Interviewer: The target is a DUF6916 domain-containing protein from Paenibacillus.

Target sequence: MTEVQAYKNAVNGKFQVLGVEPLLELELVNVEDRGVSGGYESFTLVFRGPQTPFIPQQTIVLRHADLEDEAMLVVPIGQDASGYKYEAVFNRLAQL

Starting binder sequence: RLILNKRFSIMRDEPDKPPSEEEKKEFLEAAKKEAEELYGKVVEARVREGEGNFLIATLFVEEQ

Computed backbone of the complex, before any changes:
């Protein structure tokens, strides 16, 4: 299980979308860490991708050089001149 | 009690018109209904606008 701090350390890093050709990379641009509430740790990863292709809401597997591969439900949340932004929301049991 | 954060979005077809309050309300109600069908009781729901003609819903769901 990848710790939220590991994602924070990977901000500005490239994540490869597995199973997509030609090579598709997303850049992690922010980690919105909401901490623990109601026994759950909650945080959101914010990614940027190119104008093409567009990724509709779906689960994809993302690879970063320093992290384990992770399946994430990505949700497109915006588009500008440089491409699309996506969010992946994590909800998981907090540990004491 | 456990509260889960769920996200939905839609890309609107009308880039030249800002979304009306009615349109945002309709999207949010649809997102709440879907979240209740998939996950559980929605205890709070929020909608916001995203750049490039997106509406984004955040649903807080109580795990049963």
């Amino acid at each position: 299980m990848t710790e939220v701090q590991a994602y924070k350390n990977a901000v500005n890093g490239k994540f490869q979308v597995l199973g997509v050709e030609p090579l598709l990379e997303l850049e992690l641009v922010n980690v919105e860490d909401r901490g623990v509430s109601g026994g759950y740790e909650s945080f959101t990863l914010v990614f940027r991708g190119p104008q093409t292709p567009f990724i509709p809401q779906q689960t994809i597997v993302l690879r970063h050089a320093d992290l384990e591969d992770e399946a994430m439900l990505v949700v497109p949340i915006g588009q500008d001149a440089s491409g699309y932004k996506y969010e992946a929301v994590f909800n998981r049991l907090a540990q004491l | 009690r456990l509260i889960l954060n769920k996200r939905f979005s839609i890309m609107r077809d009308e880039p030249d018109k800002p979304p009306s309050e009615e349109e945002k309300k309709e999207f949010l109600e649809a997102a709440k209904k879907e979240a209740e069908e998939l996950y559980g009781k929605v205890v709070e729901a929020r909608v916001r606008e995203g750049e490039g003609n997106f509406l984004i819903a955040t649903l807080f769901v109580e795990e049963q």

Every structure and effect here is computed by comparing modelled interfaces, and none is measured.

In the binder's first strand, L4 rests against the target's Y40 and N91. Is L4E likely to harm binding?

Designer: No, it is predicted to be about neutral, so the starting design stays. Glutamate keeps the contact with N91 but leaves Y40, which suggests that this leucine's contact with the ring contributes little.

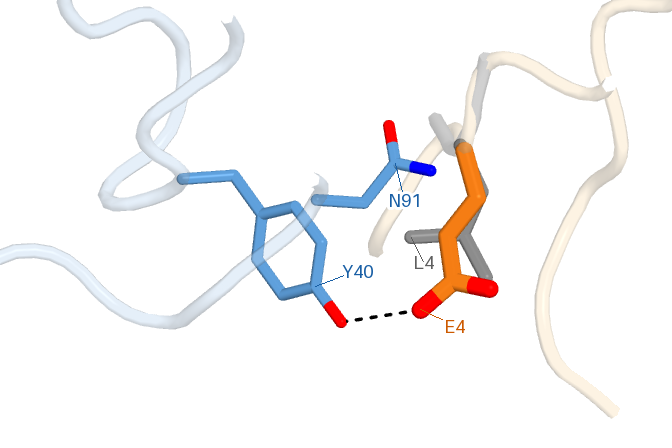
L4E beside the target's Y40 and N91, with the old side chain gray, the new one orange and target residues blue. Here and below, any dashes link polar atoms that lie close in one sampled model; the text counts only contacts that most of the models share.

Interviewer: Along that strand, R7 lies against the target's V75 and V89 and forms a salt bridge with E87, though it is near the positive R34. Does R7A improve predicted binding?

Designer: No, it makes it worse. Alanine makes a backbone hydrogen bond to the target's Q57 but reaches neither the valines nor E87. Arginine's long stem and charged tip apparently outweigh any repulsion from R34.

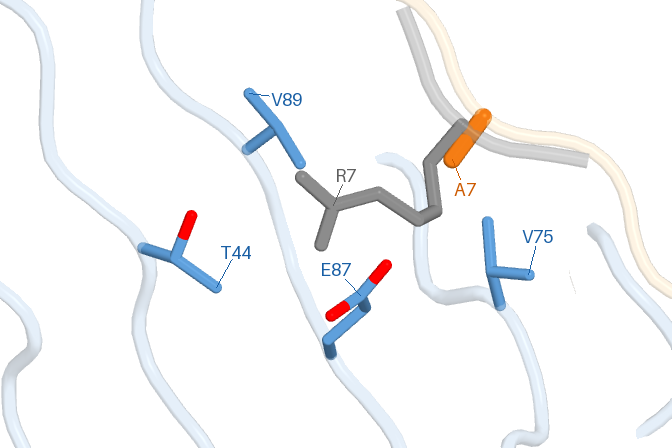
R7A with the target's T44, V75, E87 and V89.

Interviewer: Binder R1 has no steady contact, F8 grazes the target's Q57 and V75, and second-strand R48 pairs with its E87. Is binding lost in the model with R1Q, F8W and R48N together?

Designer: Yes, predicted binding falls sharply, and the binder has no reliable placement. Removing R48's salt bridge is a plausible cause, but the substitutions can't be judged separately.

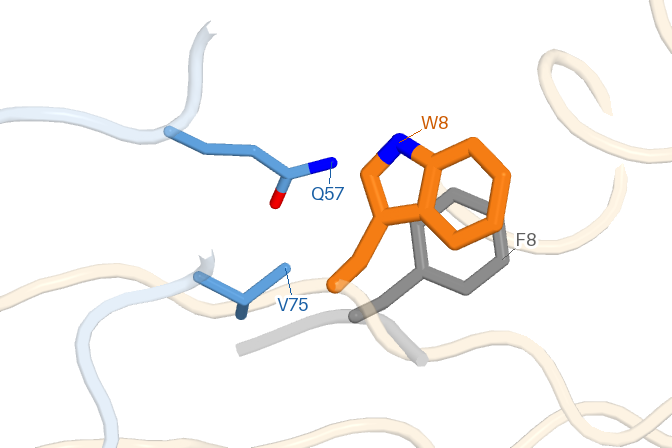
F8W with the target's Q57 and V75.

Interviewer: In a binder loop, E51 makes a backbone-to-backbone hydrogen bond with the target's Q79, but sits near the similarly charged D80. Is E51V likely to be harmful?

Designer: Yes, binding is predicted to weaken. The backbone bond survives and the charge conflict disappears, so the contacts don't explain it. Perhaps this loop is better suited to a polar side chain than a greasy one.

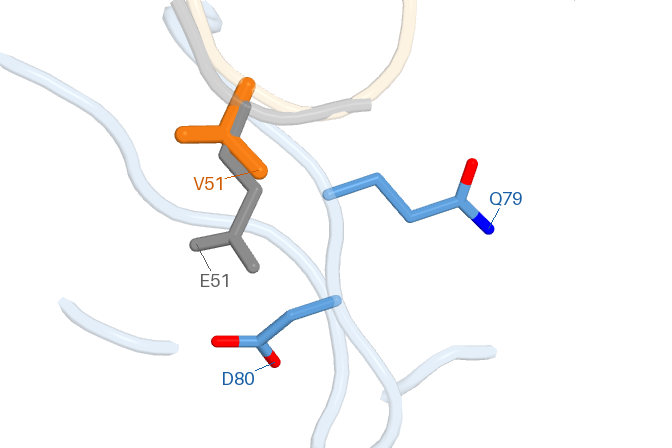
E51V with the target's Q79 and D80.

Interviewer: The next variant combines R1Y, I3F and N5V. Binder R1 and I3 have no steady contacts, while first-strand N5 touches the target's V89 and hydrogen-bonds to N91 through its backbone. Does the model favor it?

Designer: No, predicted binding is worse. Valine keeps those contacts, and neither new aromatic ring finds a steady partner. Binder L2 leaves the target's Y40, while binder E63 now packs against Y40 and M11 against the target's F54. No single substitution can be blamed.

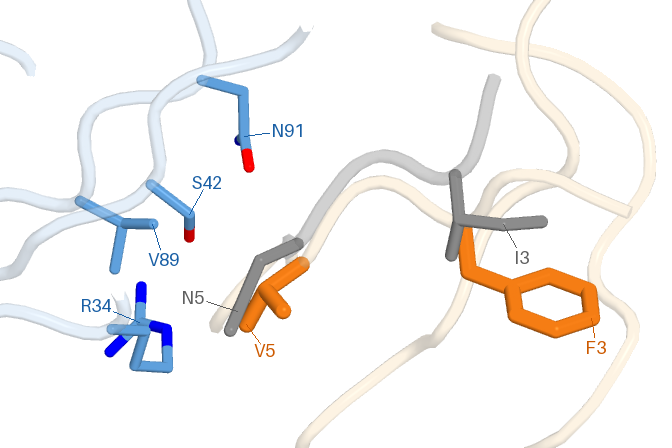
N5V and I3F with the target's R34, S42, V89 and N91.

Interviewer: Back to binder E51, with its backbone bond to the target's Q79. Is binding expected to be lost with E51F?

Designer: Yes, it declines steeply, and the model no longer settles on a bound arrangement. As with valine, a hydrophobic residue seems unsuited to this spot, and the larger ring may disturb the loop further.

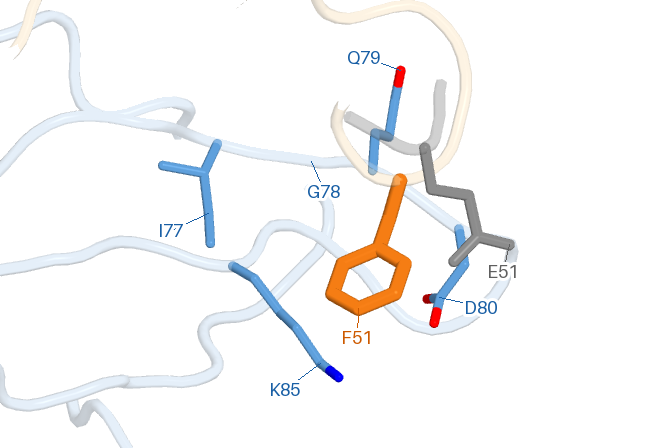
E51F with the target's I77, G78, Q79, D80 and K85.

Interviewer: Binder L2, in the loop before the first strand, leans on the target's Y40. Is L2P likely to harm binding?

Designer: No, it is predicted to help, and this becomes the best design so far. Proline still contacts Y40. Its ring can sit well against an aromatic face and restricts the backbone, which may steady this end of the chain.

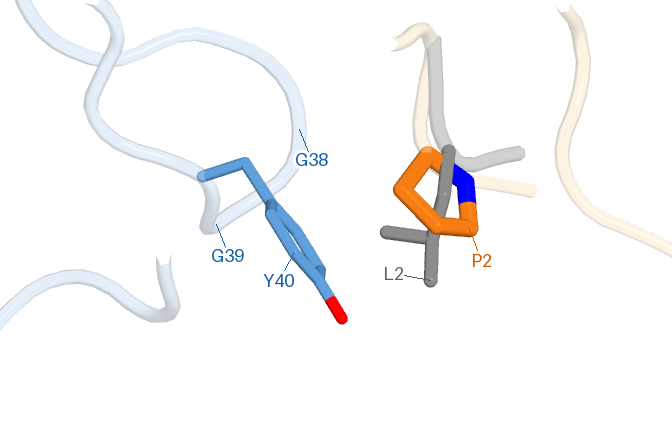
L2P with the target's G38, G39 and Y40.

Interviewer: With P2 in place, binder R7 still covers the target's V75 and V89 and pairs with E87. Does R7W improve predicted binding?

Designer: No, it makes it much worse. Tryptophan touches both valines, hydrogen-bonds to E87 and makes a backbone bond to Q57, but the salt bridge is gone. A bulky neutral ring is apparently no replacement for a flexible, positive side chain.

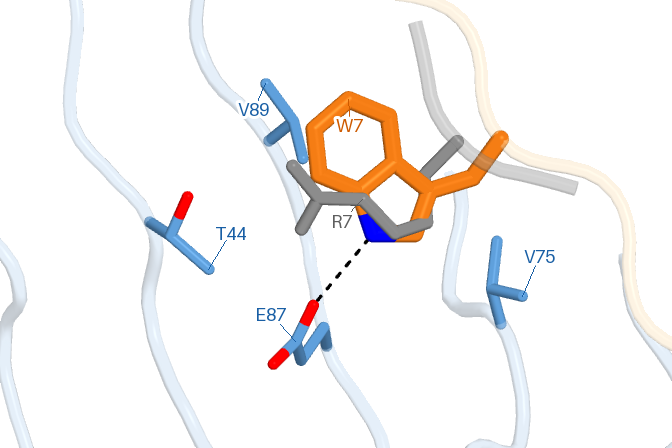
R7W with the target's T44, V75, E87 and V89.

Interviewer: At the end of the binder's third strand, E63 now only brushes the target's Y40. Is predicted binding lost with E63L?

Designer: No, it is preserved at about the same level, and the best design so far is unchanged. Leucine is just as marginal against Y40, so the chemistry here probably matters little.

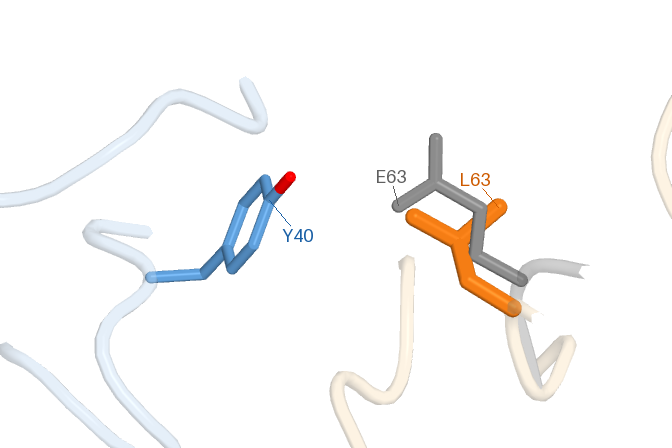
E63L beside the target's Y40.

Interviewer: Binder L4 contacts the target's Y40 and N91, and K6 skims N91. The binder's own F54, in the third strand, nestles against the target's P76, I77, G78 and Y84. Are L4H, K6R and F54N together likely to be harmful?

Designer: Yes, severely so in the prediction, which gives no dependable complex. I suspect F54N, since a small polar amide would cover that largely hydrophobic patch poorly, but no variant isolates it.

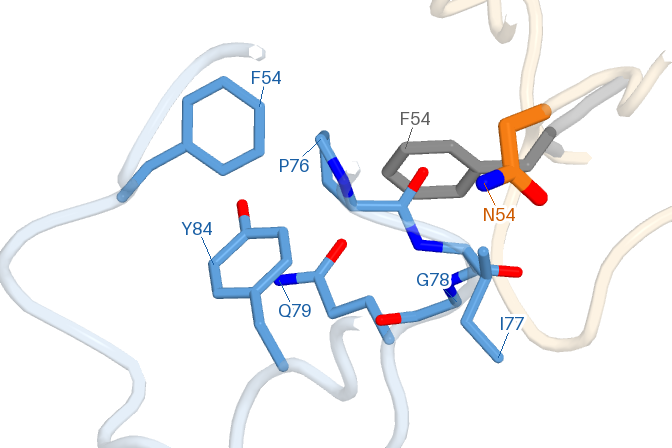
Binder F54N, laid onto the earlier design's pose, with the target's F54, P76, I77, G78, Q79 and Y84.

Interviewer: Binder N5 touches the target's V89 and bonds to N91, F8 grazes Q57 and V75, and third-strand F60 rests on R34. Do N5S, F8W and F60S together improve modelled binding?

Designer: No, they make it far worse. S5 keeps the backbone bond but loses V89, S60 has no steady contact, and W8 stays peripheral. Binder R7 is also near the target's R34 again. Lost packing may be responsible, possibly including packing within the binder.

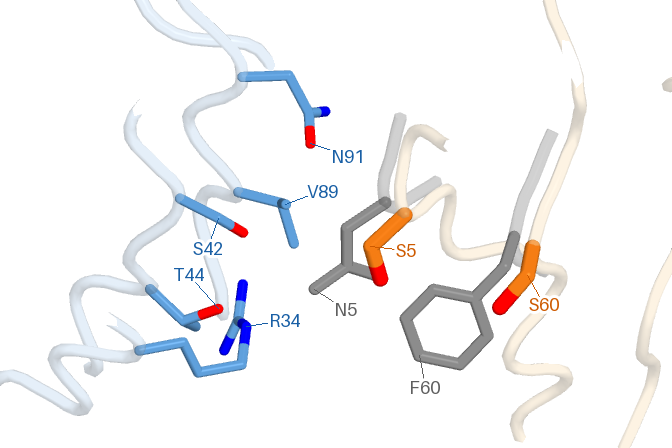
N5S and F60S with the target's R34, S42, T44, V89 and N91.

Interviewer: Now take binder N5 alone, with its contacts to the target's V89 and N91. Is predicted binding lost with N5E?

Designer: No, it is gained, and E5 joins P2 in the best design so far. Glutamate keeps both contacts and adds a salt bridge to the target's R34. Binder R7 lies close to R34 as well, so the negative charge may also ease repulsion between the arginines.

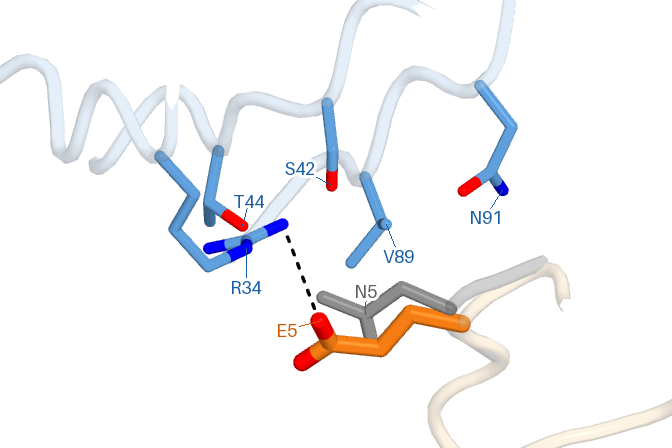
N5E with the target's R34, S42, T44, V89 and N91.

Interviewer: So binder E5 engages the target's R34, V89 and N91. Is E5I likely to be harmful?

Designer: Yes, predicted binding drops. Isoleucine packs against R34 and V89 and keeps the backbone bond, but cannot form a salt bridge. New hydrogen bonds from binder R7's backbone to Q57 and binder E63 to Y40 don't compensate, which points to the charge as glutamate's advantage.

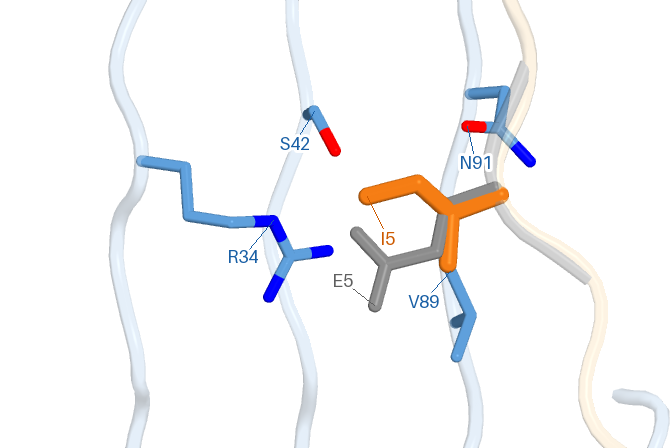
E5I with the target's R34, S42, V89 and N91.

Interviewer: Binder loop residue G52 makes only glancing contact with the target's Q79. Does G52A improve binding in the model?

Designer: No, it makes it worse. Alanine packs against Q79, but neighboring binder E51 loses its backbone bond to that residue. Glycine probably permits a loop shape that even a methyl group disrupts.

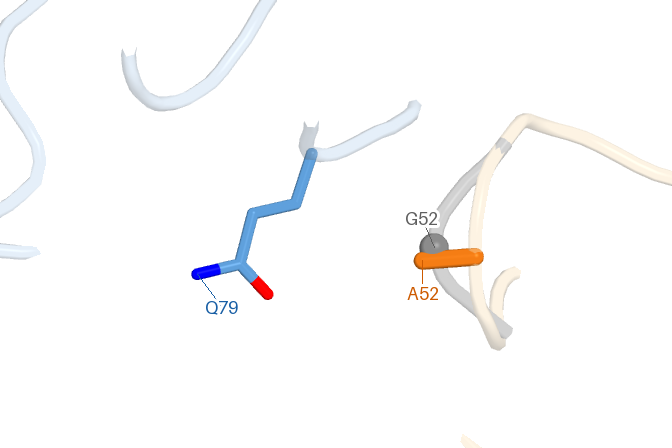
G52A beside the target's Q79.

Interviewer: In the binder's first strand, F8 skims the target's Q57 and V75, and M11 lies on the target's F54. Binder E63 brushes Y40. Is predicted binding lost with F8H, M11Q and E63P?

Designer: No, it is gained, and all three are carried into the best design so far. H8 hydrogen-bonds to Q57, Q11 hydrogen-bonds to Q79, and P63 has no steady contact. Binder G52 also gains a backbone bond with Q79. Polar partners plausibly suit these target glutamines, though the credit belongs to the set.

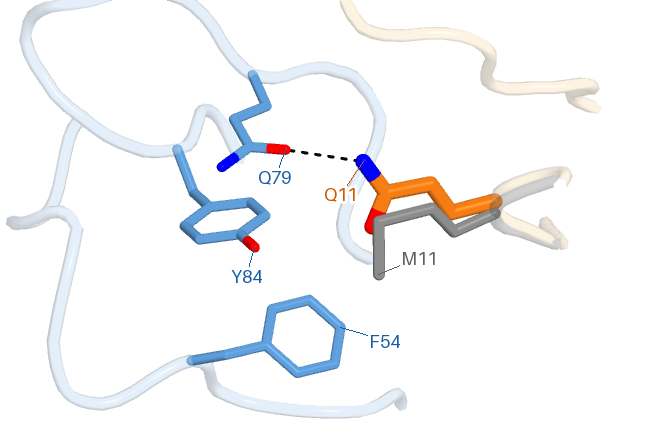
M11Q with the target's F54, Q79 and Y84.

Interviewer: In that design, binder E5 still pairs with the target's R34, touches V89 and bonds to N91. Is E5Y likely to harm binding?

Designer: Yes, the predicted loss is large. Tyrosine lies against R34 and keeps the backbone bond, but gives up the salt bridge and V89. Binder R7 also loses a hydrogen bond to the target's T44. The ring seems to lack the needed charge and to unsettle its neighbor.

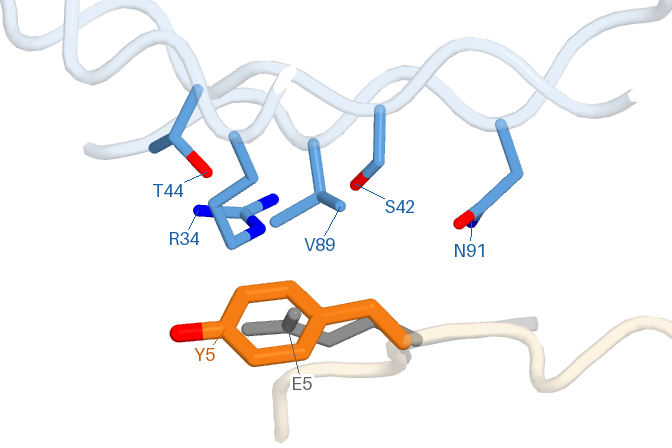
E5Y with the target's R34, S42, T44, V89 and N91.

Interviewer: Binder R7 contacts the target's T44, V75, V89 and E87, Q11 bonds to Q79, and R48 also pairs with E87. Do R7A, Q11E and R48V together improve predicted binding?

Designer: No, they make it much worse, leaving no credible docked position. Neither arginine remains to pair with E87, and Q11E adds negative charge. R7A was already unfavorable alone, but the share due to the others is unknown.

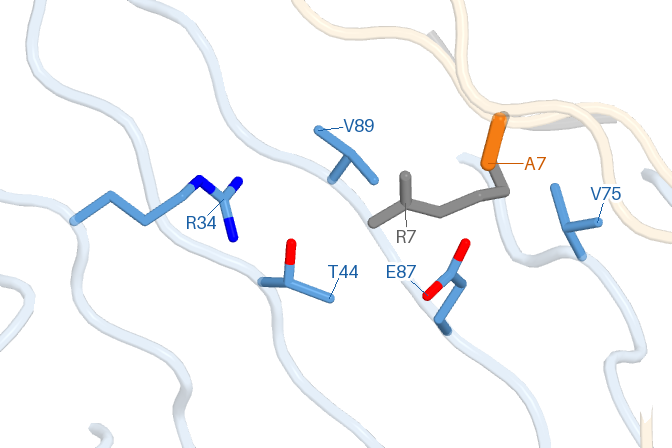
R7A with the target's R34, T44, V75, E87 and V89.

Interviewer: R7K keeps a positive charge where the binder's arginine meets the target's T44, V75, V89 and E87, near R34. Is binding expected to be lost?

Designer: Yes, it declines. Lysine retains V75 and the E87 salt bridge and is clear of R34, but loses V89 and the hydrogen bond to T44. Charge alone seems insufficient, since arginine's broad, flat tip can serve several neighbors at once.

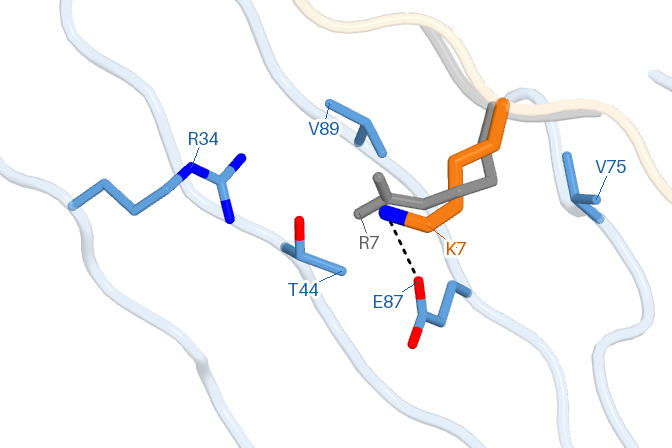
R7K with the target's R34, T44, V75, E87 and V89.

Interviewer: Which design comes out best overall?

Designer: The one carrying L2P, N5E, F8H, M11Q and E63P. It is predicted to bind far better than the start, with a confidently modelled interface.

Final binder sequence: RPILEKRHSIQRDEPDKPPSEEEKKEFLEAAKKEAEELYGKVVEARVREGEGNFLIATLFVEPQ

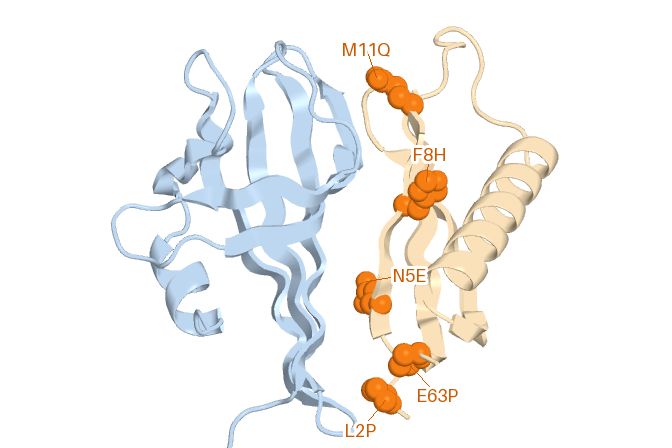
The final complex, with the target pale blue, the binder pale orange and side chains that differ from the start as orange spheres.

Interviewer: What does this target want from a binder?

Designer: The predictions favor matched charges along the binder's first strand. Glutamate at position 5 pairs with the target's R34 while touching V89, and arginine at 7 spans T44, V75, V89 and E87. The larger or more hydrophobic replacements at 5 fare worse, as do alanine, tryptophan and even lysine at 7.

They also favor proline at 2 against the target's Y40, and keeping E51 and G52, whose backbones bond to Q79. Hydrophobic residues at 51 and alanine at 52 are best avoided.

Other preferences are less certain because they come from combined substitutions: polar H8 and Q11 for the target's Q57 and Q79, R48 as another partner for E87, and aromatic binder F54 over P76, I77, G78 and Y84. Binder S9 bonds to the backbone of the target's P76 and binder I56 covers I77, though neither is varied. Positions 4 and 63 look tolerant. Across these predictions, extra hydrophobic bulk is a poor trade for a well-placed salt bridge or backbone hydrogen bond.